The target is an excinuclease from Acinetobacter: MSIQSIKKIVIALALTTSSMASVHAADTIHQFNFQDAVNRAVADGFLDGSVKFYLAGTKSGGKVIEKGLVTNKKTNGFAKSAESSCDHVLRSALIQLQNTAKARGANAVTNLVSFYKSNETRSTTTYDCAKGTAIAGVALKGDIVKF

The starting antibody Fv, numbered sequentially along each chain, is: VH: QVQLVQSGAEVKKPGSSVKVSCKASGYTFTSYAVHWVRQAPGQGLEWIGYIDLSSGFTEYNQKFKDKATITADESTNTAYMELSSLRSEDTAVYYCARLRVDRDYWGQGTLVTVSS VL: DIQMTQSPSTLSASVGDRVTITCSASSSIASVHWYQQKPGKAPKLLIYTTSNLASGVPARFSGSGSGTEFTLTISSLQPDDFATYYCHQRNTEQYTFGQGTKVEVK

The predicted pose of the binder on its target:
């Protein structure tokens, strides 16, 4: 052990609290189950179930009506858990995707990937959610499809 | 059986506040949202807002964000809506509801009358 | 906000008439719900997601539409159908109702 080894916790902060805060101001990326979040939103009536949502690699086919549609949503999650904040903001994104798909005469959104800061992240089970001190955000990109 | 039972009618003076309760039974209270909707005499329906007990978030109609405060007490399975700075145009029947895709559950309504 | 405007505001009709109520949204939306309300009662869900009948709703009721224009139709009006009807949208986080259409005896 050495105070020097541990000082990166405190000493880098003693003279550079704003520097340490700037480094720690970056959002934490969380992965939560996508289908569980969709199912909750349907069960509570925020989604009507007429539009199916598929992460990339889990559903193929259909007529692509609009490719690469991006949605970005944020919410104020101050004093709330990452899980609760992220569930709420994903629900906002899913509502927007449902509305767009139905307006286009479609019944699915496929090839969904996380699209945080325009970086694609693929998962067959989870979505990415960025949570800082107060703000939670979800960005998705997917295709509007009719089966 | 899902039931939403609201508190009784209230008569209030302008400038005061009122807190309407909505006691839920027959379902898992903490898994769903409770919505509030009002209807002034002879007028249409207005959505006020909700509390989503599964996440703890509230949303308000922008018209009511400075008028209504929606809360809940999970220990008593009761949702509340408080109206502040009451004015005569706040006279209405106030409903609580659990809104689903294919089925709704509504309370019986609570008449709030604001008069001097 | 999505404004929902119903037409007509009041409709006089006789038993057996075909009744049509329209609902216009201020911008394109995915779907509407239709409610029936009688005096002194809470609203009753009639049609969900534009065209689906809620449980126990008679087949004379139907809904249709897309984009900004939606329609509730009663194919043959019955005495129980004299009521006020509301369209409603939940496509955004700002839920809105139409102003209502009162269907009354001619």
């Amino acid at each position: 052990m050495s105070i020097q080894s541990i000082k990166k916790i405190v000493i880098a902060l003693a003279l550079t609290t704003s520097s340490m805060a700037s480094v720690h101001a970056a959002d934490t990326i969380h992965q939560f189950n996508f289908q569980d979040a969709v199912n909750r939103a349907v069960a509570d009536g925020f989604l009507d179930g007429s539009v199916k949502f598929y992460l990339a690699g889990t559903k193929s086919g259909g007529k692509v009506i609009e490719k690469g549609l991006v949605t970005n949503k944020k919410t104020n999650g101050f004093a709330k858990s990452a899980e609760s904040s992220c569930d709420h903001v994903l629900r906002s994104a899913l509502i927007q995707l449902q509305n767009t798909a139905k307006a286009r005469g479609a019944n699915a959104v496929t090839n969904l990937v996380s699209f945080y800061k325009s970086n694609e992240t693929r998962s067959t089970t989870t979505y990415d959610c960025a949570k800082g001190t107060a703000i939670a955000g979800v960005a998705l990109k997917g295709d509007i499809v009719k089966f | 059986q899902v039931q939403l039972v609201q508190s009784g009618a209230e008569v209030k003076k302008p400038g005061s506040s009122v807190k309407v309760s909505c006691k839920a039974s027959g379902y898992t209270f903490t898994s769903y949202a409770v919505h509030w909707v009002r209807q002034a005499p002879g007028q249409g329906l207005e959505w006020i807002g909700y509390i989503d007990l599964s996440s703890g978030f509230t949303e308000y109609n922008q018209k009511f964000k400075d008028k209504a405060t929606i809360t809940a007490d999970e220990s008593t399975n009761t949702a509340y809506m408080e109206l502040s700075s009451l004015r005569s145009e706040d006279t209405a029947v106030y409903y609580c509801a659990r809104l689903r895709v294919d089925r709704d559950y509504w309370g019986q309504g609570t008449l709030v009358t604001v008069s001097s | 906000d999505i404004q929902m405007t119903q037409s007509p505001s009041t409709l006089s009709a006789s038993v057996g008439d075909r009744v049509t109520i329209t609902c216009s949204a201020s911008s394109s939306i995915a779907s509407v719900h239709w409610y029936q309300q009688k005096p002194g009662k809470a609203p009753k869900l009639l049609i969900y997601t534009t065209s689906n009948l809620a449980s126990g709703v008679p087949a004379r009721f139907s809904g249709s539409g897309s984009g900004t224009e939606f329609t509730l139709t009663i194919s043959s009006l019955q005495p129980d159908d004299f009521a006020t009807y509301y369209c409603h949208q939940r496509n955004t986080e700002q839920y809105t109702f139409g102003q209502g259409t009162k269907v009354e005896v001619k």

All structures and binding effects described here are computed, and none has been measured.

What happens with light T49H, in CDR-L2, where the threonine rests against D48 in a target loop? The mutation is predicted to impair binding severely. The model no longer places the antibody with confidence, so there are no new contacts to read. An imidazole ring may simply be too large for the space the threonine occupies.

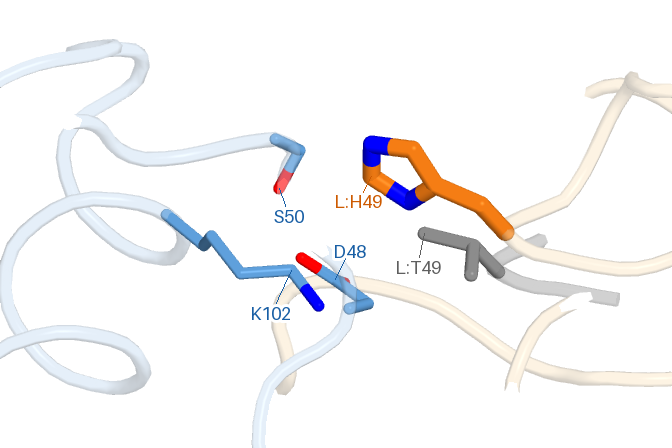
Light T49H near target D48, S50 and K102, with the old side chain in gray, the new one in orange and target residues in blue. In every panel, a dashed line is a polar contact in that particular model; the discussion ignores those that don't recur across predictions.

How does heavy S31T + S55D fare, given that S31 in CDR-H1 only grazes target D44 and S55 in CDR-H2 lies against the helical target residue S84? This variant is expected to be a weaker binder, and its position on the target is uncertain. One mutation adds a methyl group and the other a negative charge, and their effects cannot be separated.

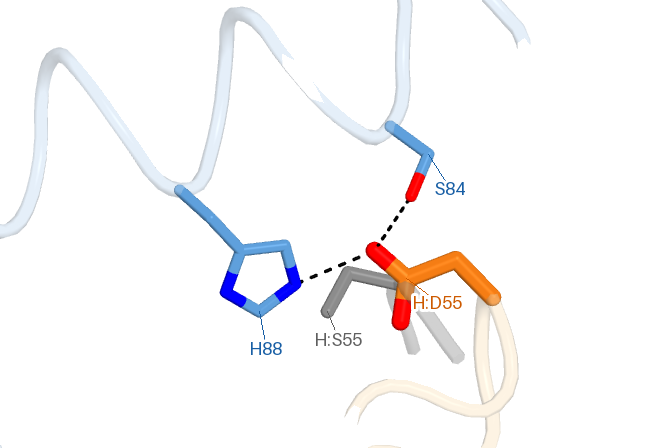
Heavy S55D with target S84 and H88.

What about heavy F57Y + light S31A? Heavy F57, in CDR-H2, nestles among target T75, K80, S85 and H88, while light S31, in CDR-L1, hydrogen-bonds to target K102. The pair is strongly disfavored by the calculation, which finds no reliable binding mode. The added hydroxyl could crowd a snug site, and alanine cannot make the serine's side-chain hydrogen bond, so either change could be responsible.

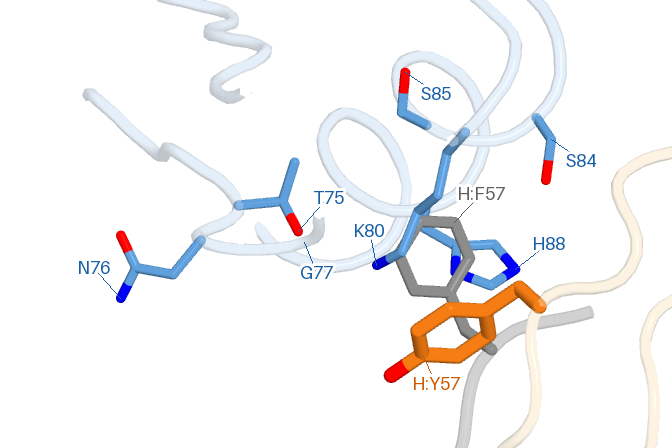
Heavy F57Y among target T75, N76, K80, S85 and H88.

Does heavy G56Q matter, when this CDR-H2 glycine hardly reaches target K80? It is predicted to diminish binding sharply, leaving no dependable model of the complex. So faint a contact does not explain the result. Glycine permits backbone angles that other residues resist, and the loop may need them to position its neighbor F57.

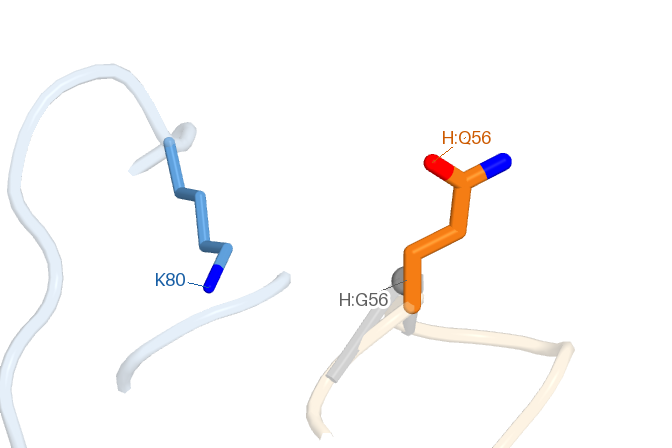
Heavy G56Q beside target K80.

Now suppose heavy S55D is joined by light Y95F: what follows? Heavy S55 sits on target S84, and light Y95, in CDR-L3, just brushes target F46. The combination is predicted to be deleterious, and the docking is unresolved. S55D has now appeared in two disfavored variants, which casts suspicion on the aspartate, although it has not been tested alone.

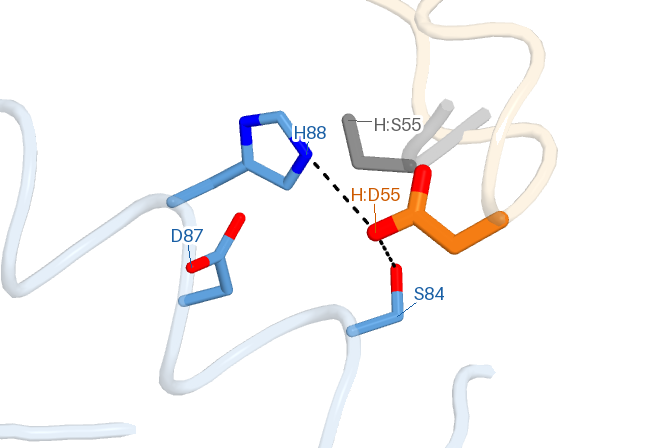
Heavy S55D with target S84, D87 and H88.

And if the same positions, facing target S84 and F46, receive heavy S55I + light Y95N? This variant is also expected to be a weaker binder, with no trustworthy placement. Isoleucine brings branched bulk to a small polar site, while asparagine removes an aromatic ring near target F46. Both are plausible costs.

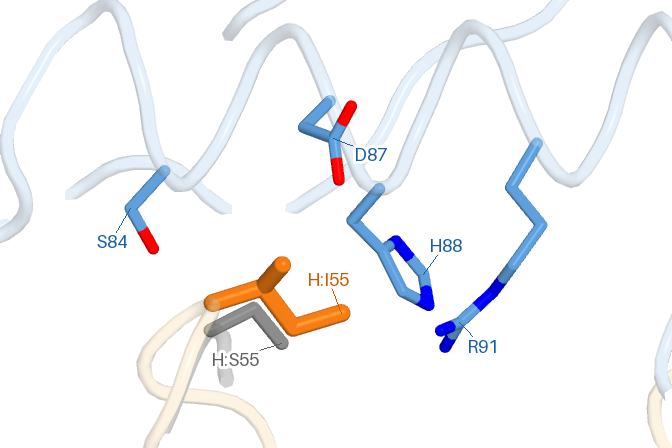
Heavy S55I near target S84, D87, H88 and R91.

What comes of heavy Y32P + F57I? Y32, in CDR-H1, lies against A43 and D44 at the end of a target helix, and F57 fills its site between target T75, K80, S85 and H88. The pair is predicted to impair binding greatly, and no well-defined complex emerges. Proline may distort CDR-H1, and isoleucine lacks the flat face of phenylalanine. Both F57 replacements have fared badly, hinting at a close fit, but each came with another mutation.

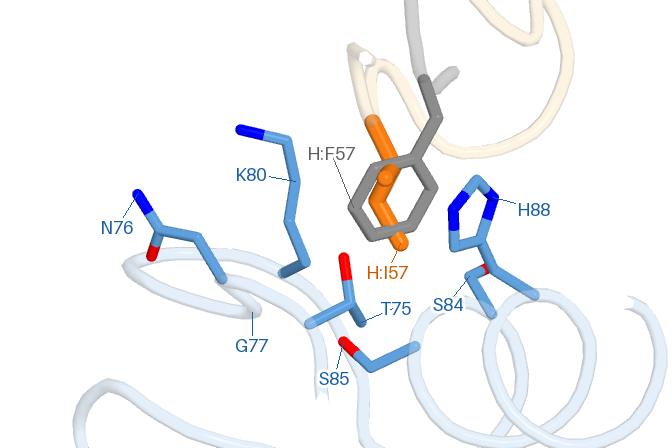
Heavy F57I surrounded by target T75, N76, K80, S85 and H88.

What would heavy S55H + R100H do? S55 contacts target S84, while R100, in CDR-H3, only skims target A43 and G45. The variant is heavily disfavored by the calculation, and its orientation on the target is unclear. Every variant that enlarges S55 has lost ground, consistent with limited room there, though trading arginine for a shorter, mostly neutral histidine could also contribute. The starting design is still the baseline.

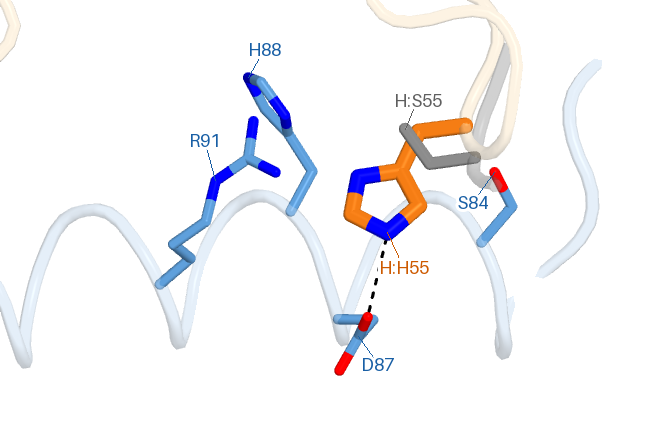
Heavy S55H near target S84, D87, H88 and R91.

How about heavy A33L + light Y95W? Heavy A33, in CDR-H1, touches target F46 and makes a backbone hydrogen bond to target D44, and light Y95 is barely in reach of F46. This variant is predicted to boost binding greatly and becomes the baseline.

Heavy L33 packs against D44 and F46, without the former hydrogen bond, and light W95 now packs against F46 too. The surroundings shift as well: heavy R100 settles on target A43 and forms a salt bridge with D44, and heavy V101 makes a backbone-to-backbone hydrogen bond with A43. Heavy Y32 loses its contact with D44, V101 leaves target G45, and heavy D52 no longer sits close to the like charge of D44. Better burial of F46 and better charge pairing probably both help, but neither mutation can be credited alone.

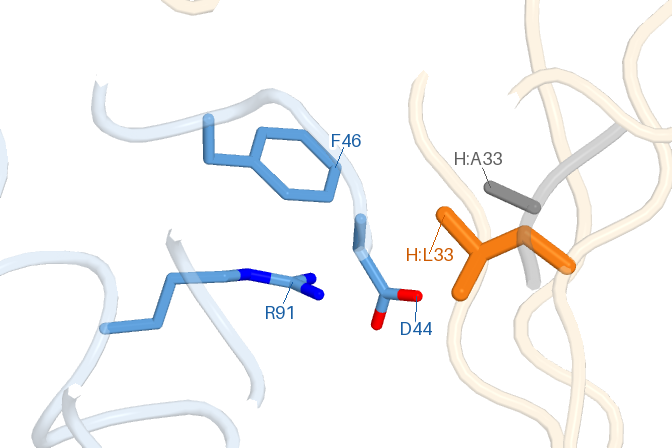
Heavy A33L with target D44, F46 and R91.

What is the effect of light T92M, at a CDR-L3 position that only grazes target N99? It is predicted to be neutral, so the baseline stays. The methionine does reach I95 on the target helix, a reasonable hydrophobic pairing. Perhaps that gain is too small to offset the cost of ordering a flexible side chain.

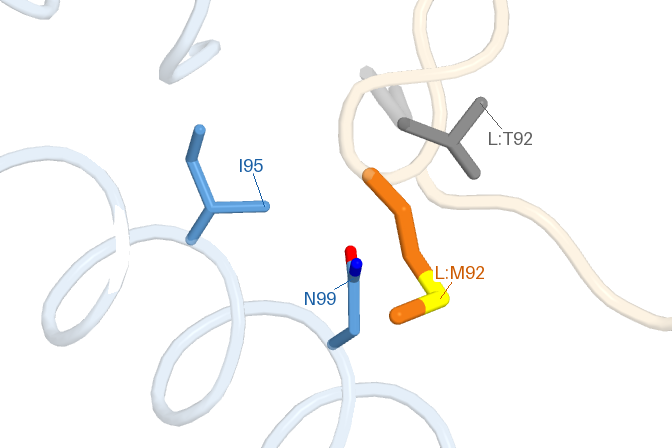
Light T92M near target I95 and N99.

What does heavy S54R bring to CDR-H2, where the serine scarcely touches target S84? The mutation is predicted to improve binding and is carried forward. The arginine reaches target D44 and forms a salt bridge, although it also approaches the positive target residues R40 and R91. The attraction appears to outweigh the repulsion, perhaps helped by heavy D52, which already pairs with R91.

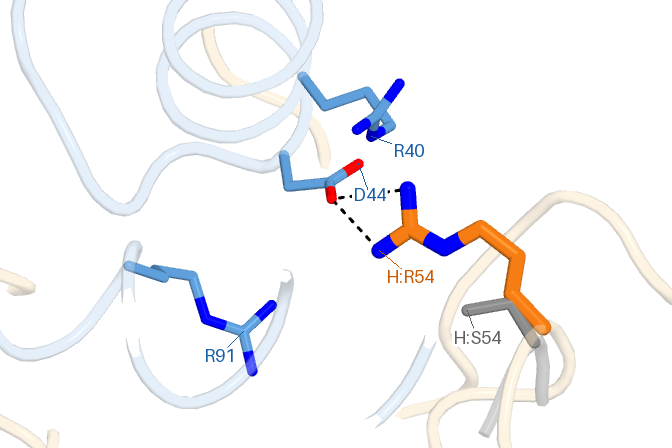
Heavy S54R among target R40, D44 and R91.

What happens with heavy Y50K + R54N? Y50, in CDR-H2, packs against target F46 and hydrogen-bonds to target R91, and R54 holds the new salt bridge to target D44. The variant is expected to be a much weaker binder, and the model cannot settle on a complex. Lysine would remove a ring from F46 and put positive charge near R91, while asparagine cannot form a salt bridge. Any of these could contribute.

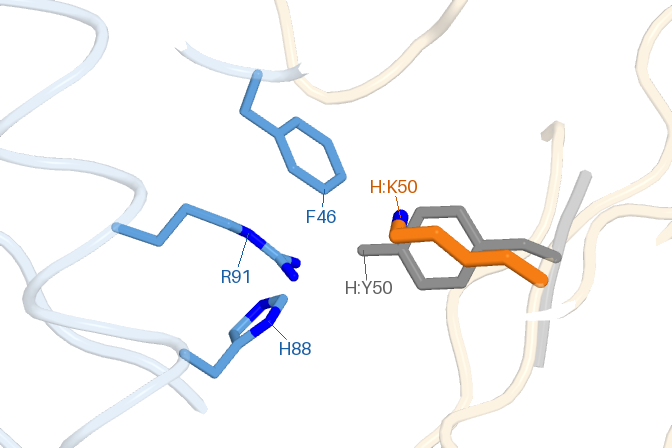
Heavy Y50K with target F46, H88 and R91.

Where does heavy E59L lead, given that this CDR-H2 glutamate both leans on target H88 and hydrogen-bonds to it? It is predicted to diminish binding. Leucine keeps the packing but cannot make the hydrogen bond, and heavy F57 loses contact with target S85. The histidine seems to prefer a polar partner at this position.

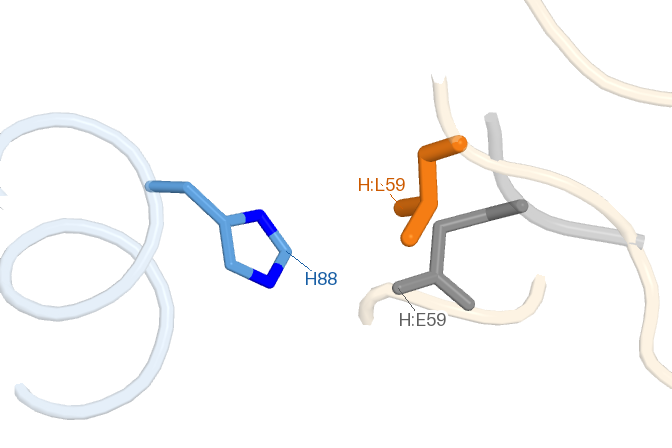
Heavy E59L beside target H88.

How does heavy V101R + light T92S compare? Heavy V101, in CDR-H3, lies against target V42 and A43 and shares a backbone hydrogen bond with A43, while light T92 brushes target I95. The pair is predicted to be beneficial and becomes the baseline. R101 keeps the valine's contacts, and S92 only grazes target I95 and N99, so the contacts do not explain the gain. Longer-range attraction between the arginine and the acidic target loop around D48 is possible, but neither mutation is isolated.

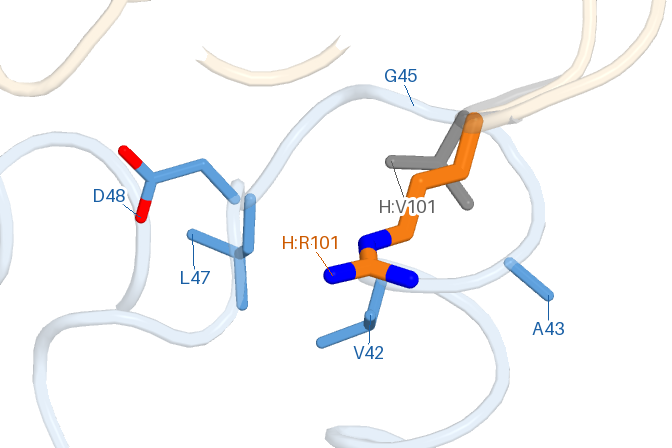
Heavy V101R with target V42, A43, G45, L47 and D48.

And what of heavy R100Y, where the arginine rests on target A43 and forms a salt bridge with target D44? It is strongly disfavored by the calculation. Tyrosine still packs against A43, but the salt bridge is gone, and heavy F57 and R101 lose their contacts with target N76 and V42, respectively. Positive charge here probably anchors the interface, which would also fit the poor showing of the variant containing R100H.

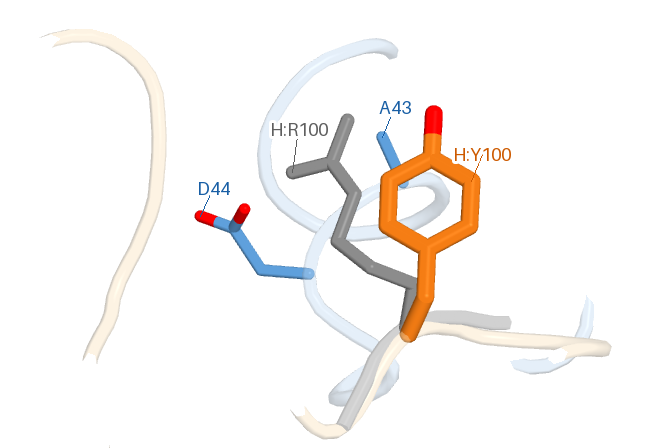
Heavy R100Y beside target A43 and D44.

The best design carries heavy A33L + S54R + V101R and light T92S + Y95W. It has a confidently modelled interface and is expected to be a much stronger binder than the starting antibody.

Its sequence is: VH: QVQLVQSGAEVKKPGSSVKVSCKASGYTFTSYLVHWVRQAPGQGLEWIGYIDLRSGFTEYNQKFKDKATITADESTNTAYMELSSLRSEDTAVYYCARLRRDRDYWGQGTLVTVSS VL: DIQMTQSPSTLSASVGDRVTITCSASSSIASVHWYQQKPGKAPKLLIYTTSNLASGVPARFSGSGSGTEFTLTISSLQPDDFATYYCHQRNSEQWTFGQGTKVEVK

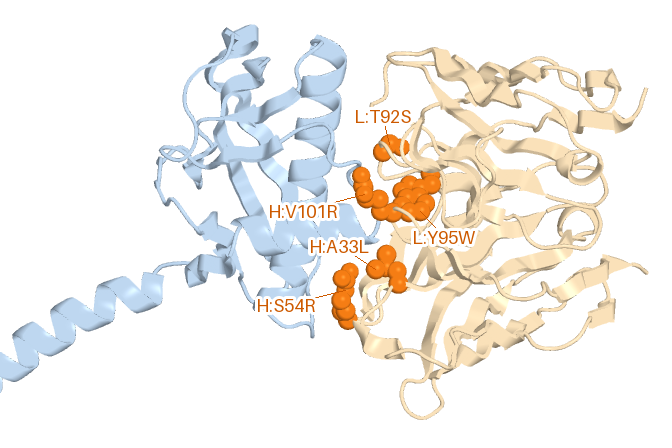
The final complex, with the target in pale blue, the antibody in pale orange and side chains that differ from the start as orange spheres.

What, then, does this target want from a binder? The predictions favor large hydrophobic and aromatic side chains around target F46, supplied by heavy L33, heavy Y50 and light W95. They favor positive charge at target D44, from heavy R54 and especially R100, with the backbone of heavy residue 101 bonded to target A43. In the best model, heavy D52 and Y50 satisfy target R91, and heavy F57 fills the site formed by target T75, N76, K80, S85 and H88. The light chain adds mostly polar contacts, with S31 and T49 at target D48, E93 at target S92 and the N91 backbone at target N99.

The predictions argue against a bulky ring at light 49, replacing the glycine at heavy 56, and swapping heavy R100 or E59 for uncharged side chains that only pack. Less certainly, since those mutations came in pairs, they favor keeping heavy 55 small and leaving heavy Y50 and F57 as they are. Extra hydrophobic contact at light 92 brings no predicted gain.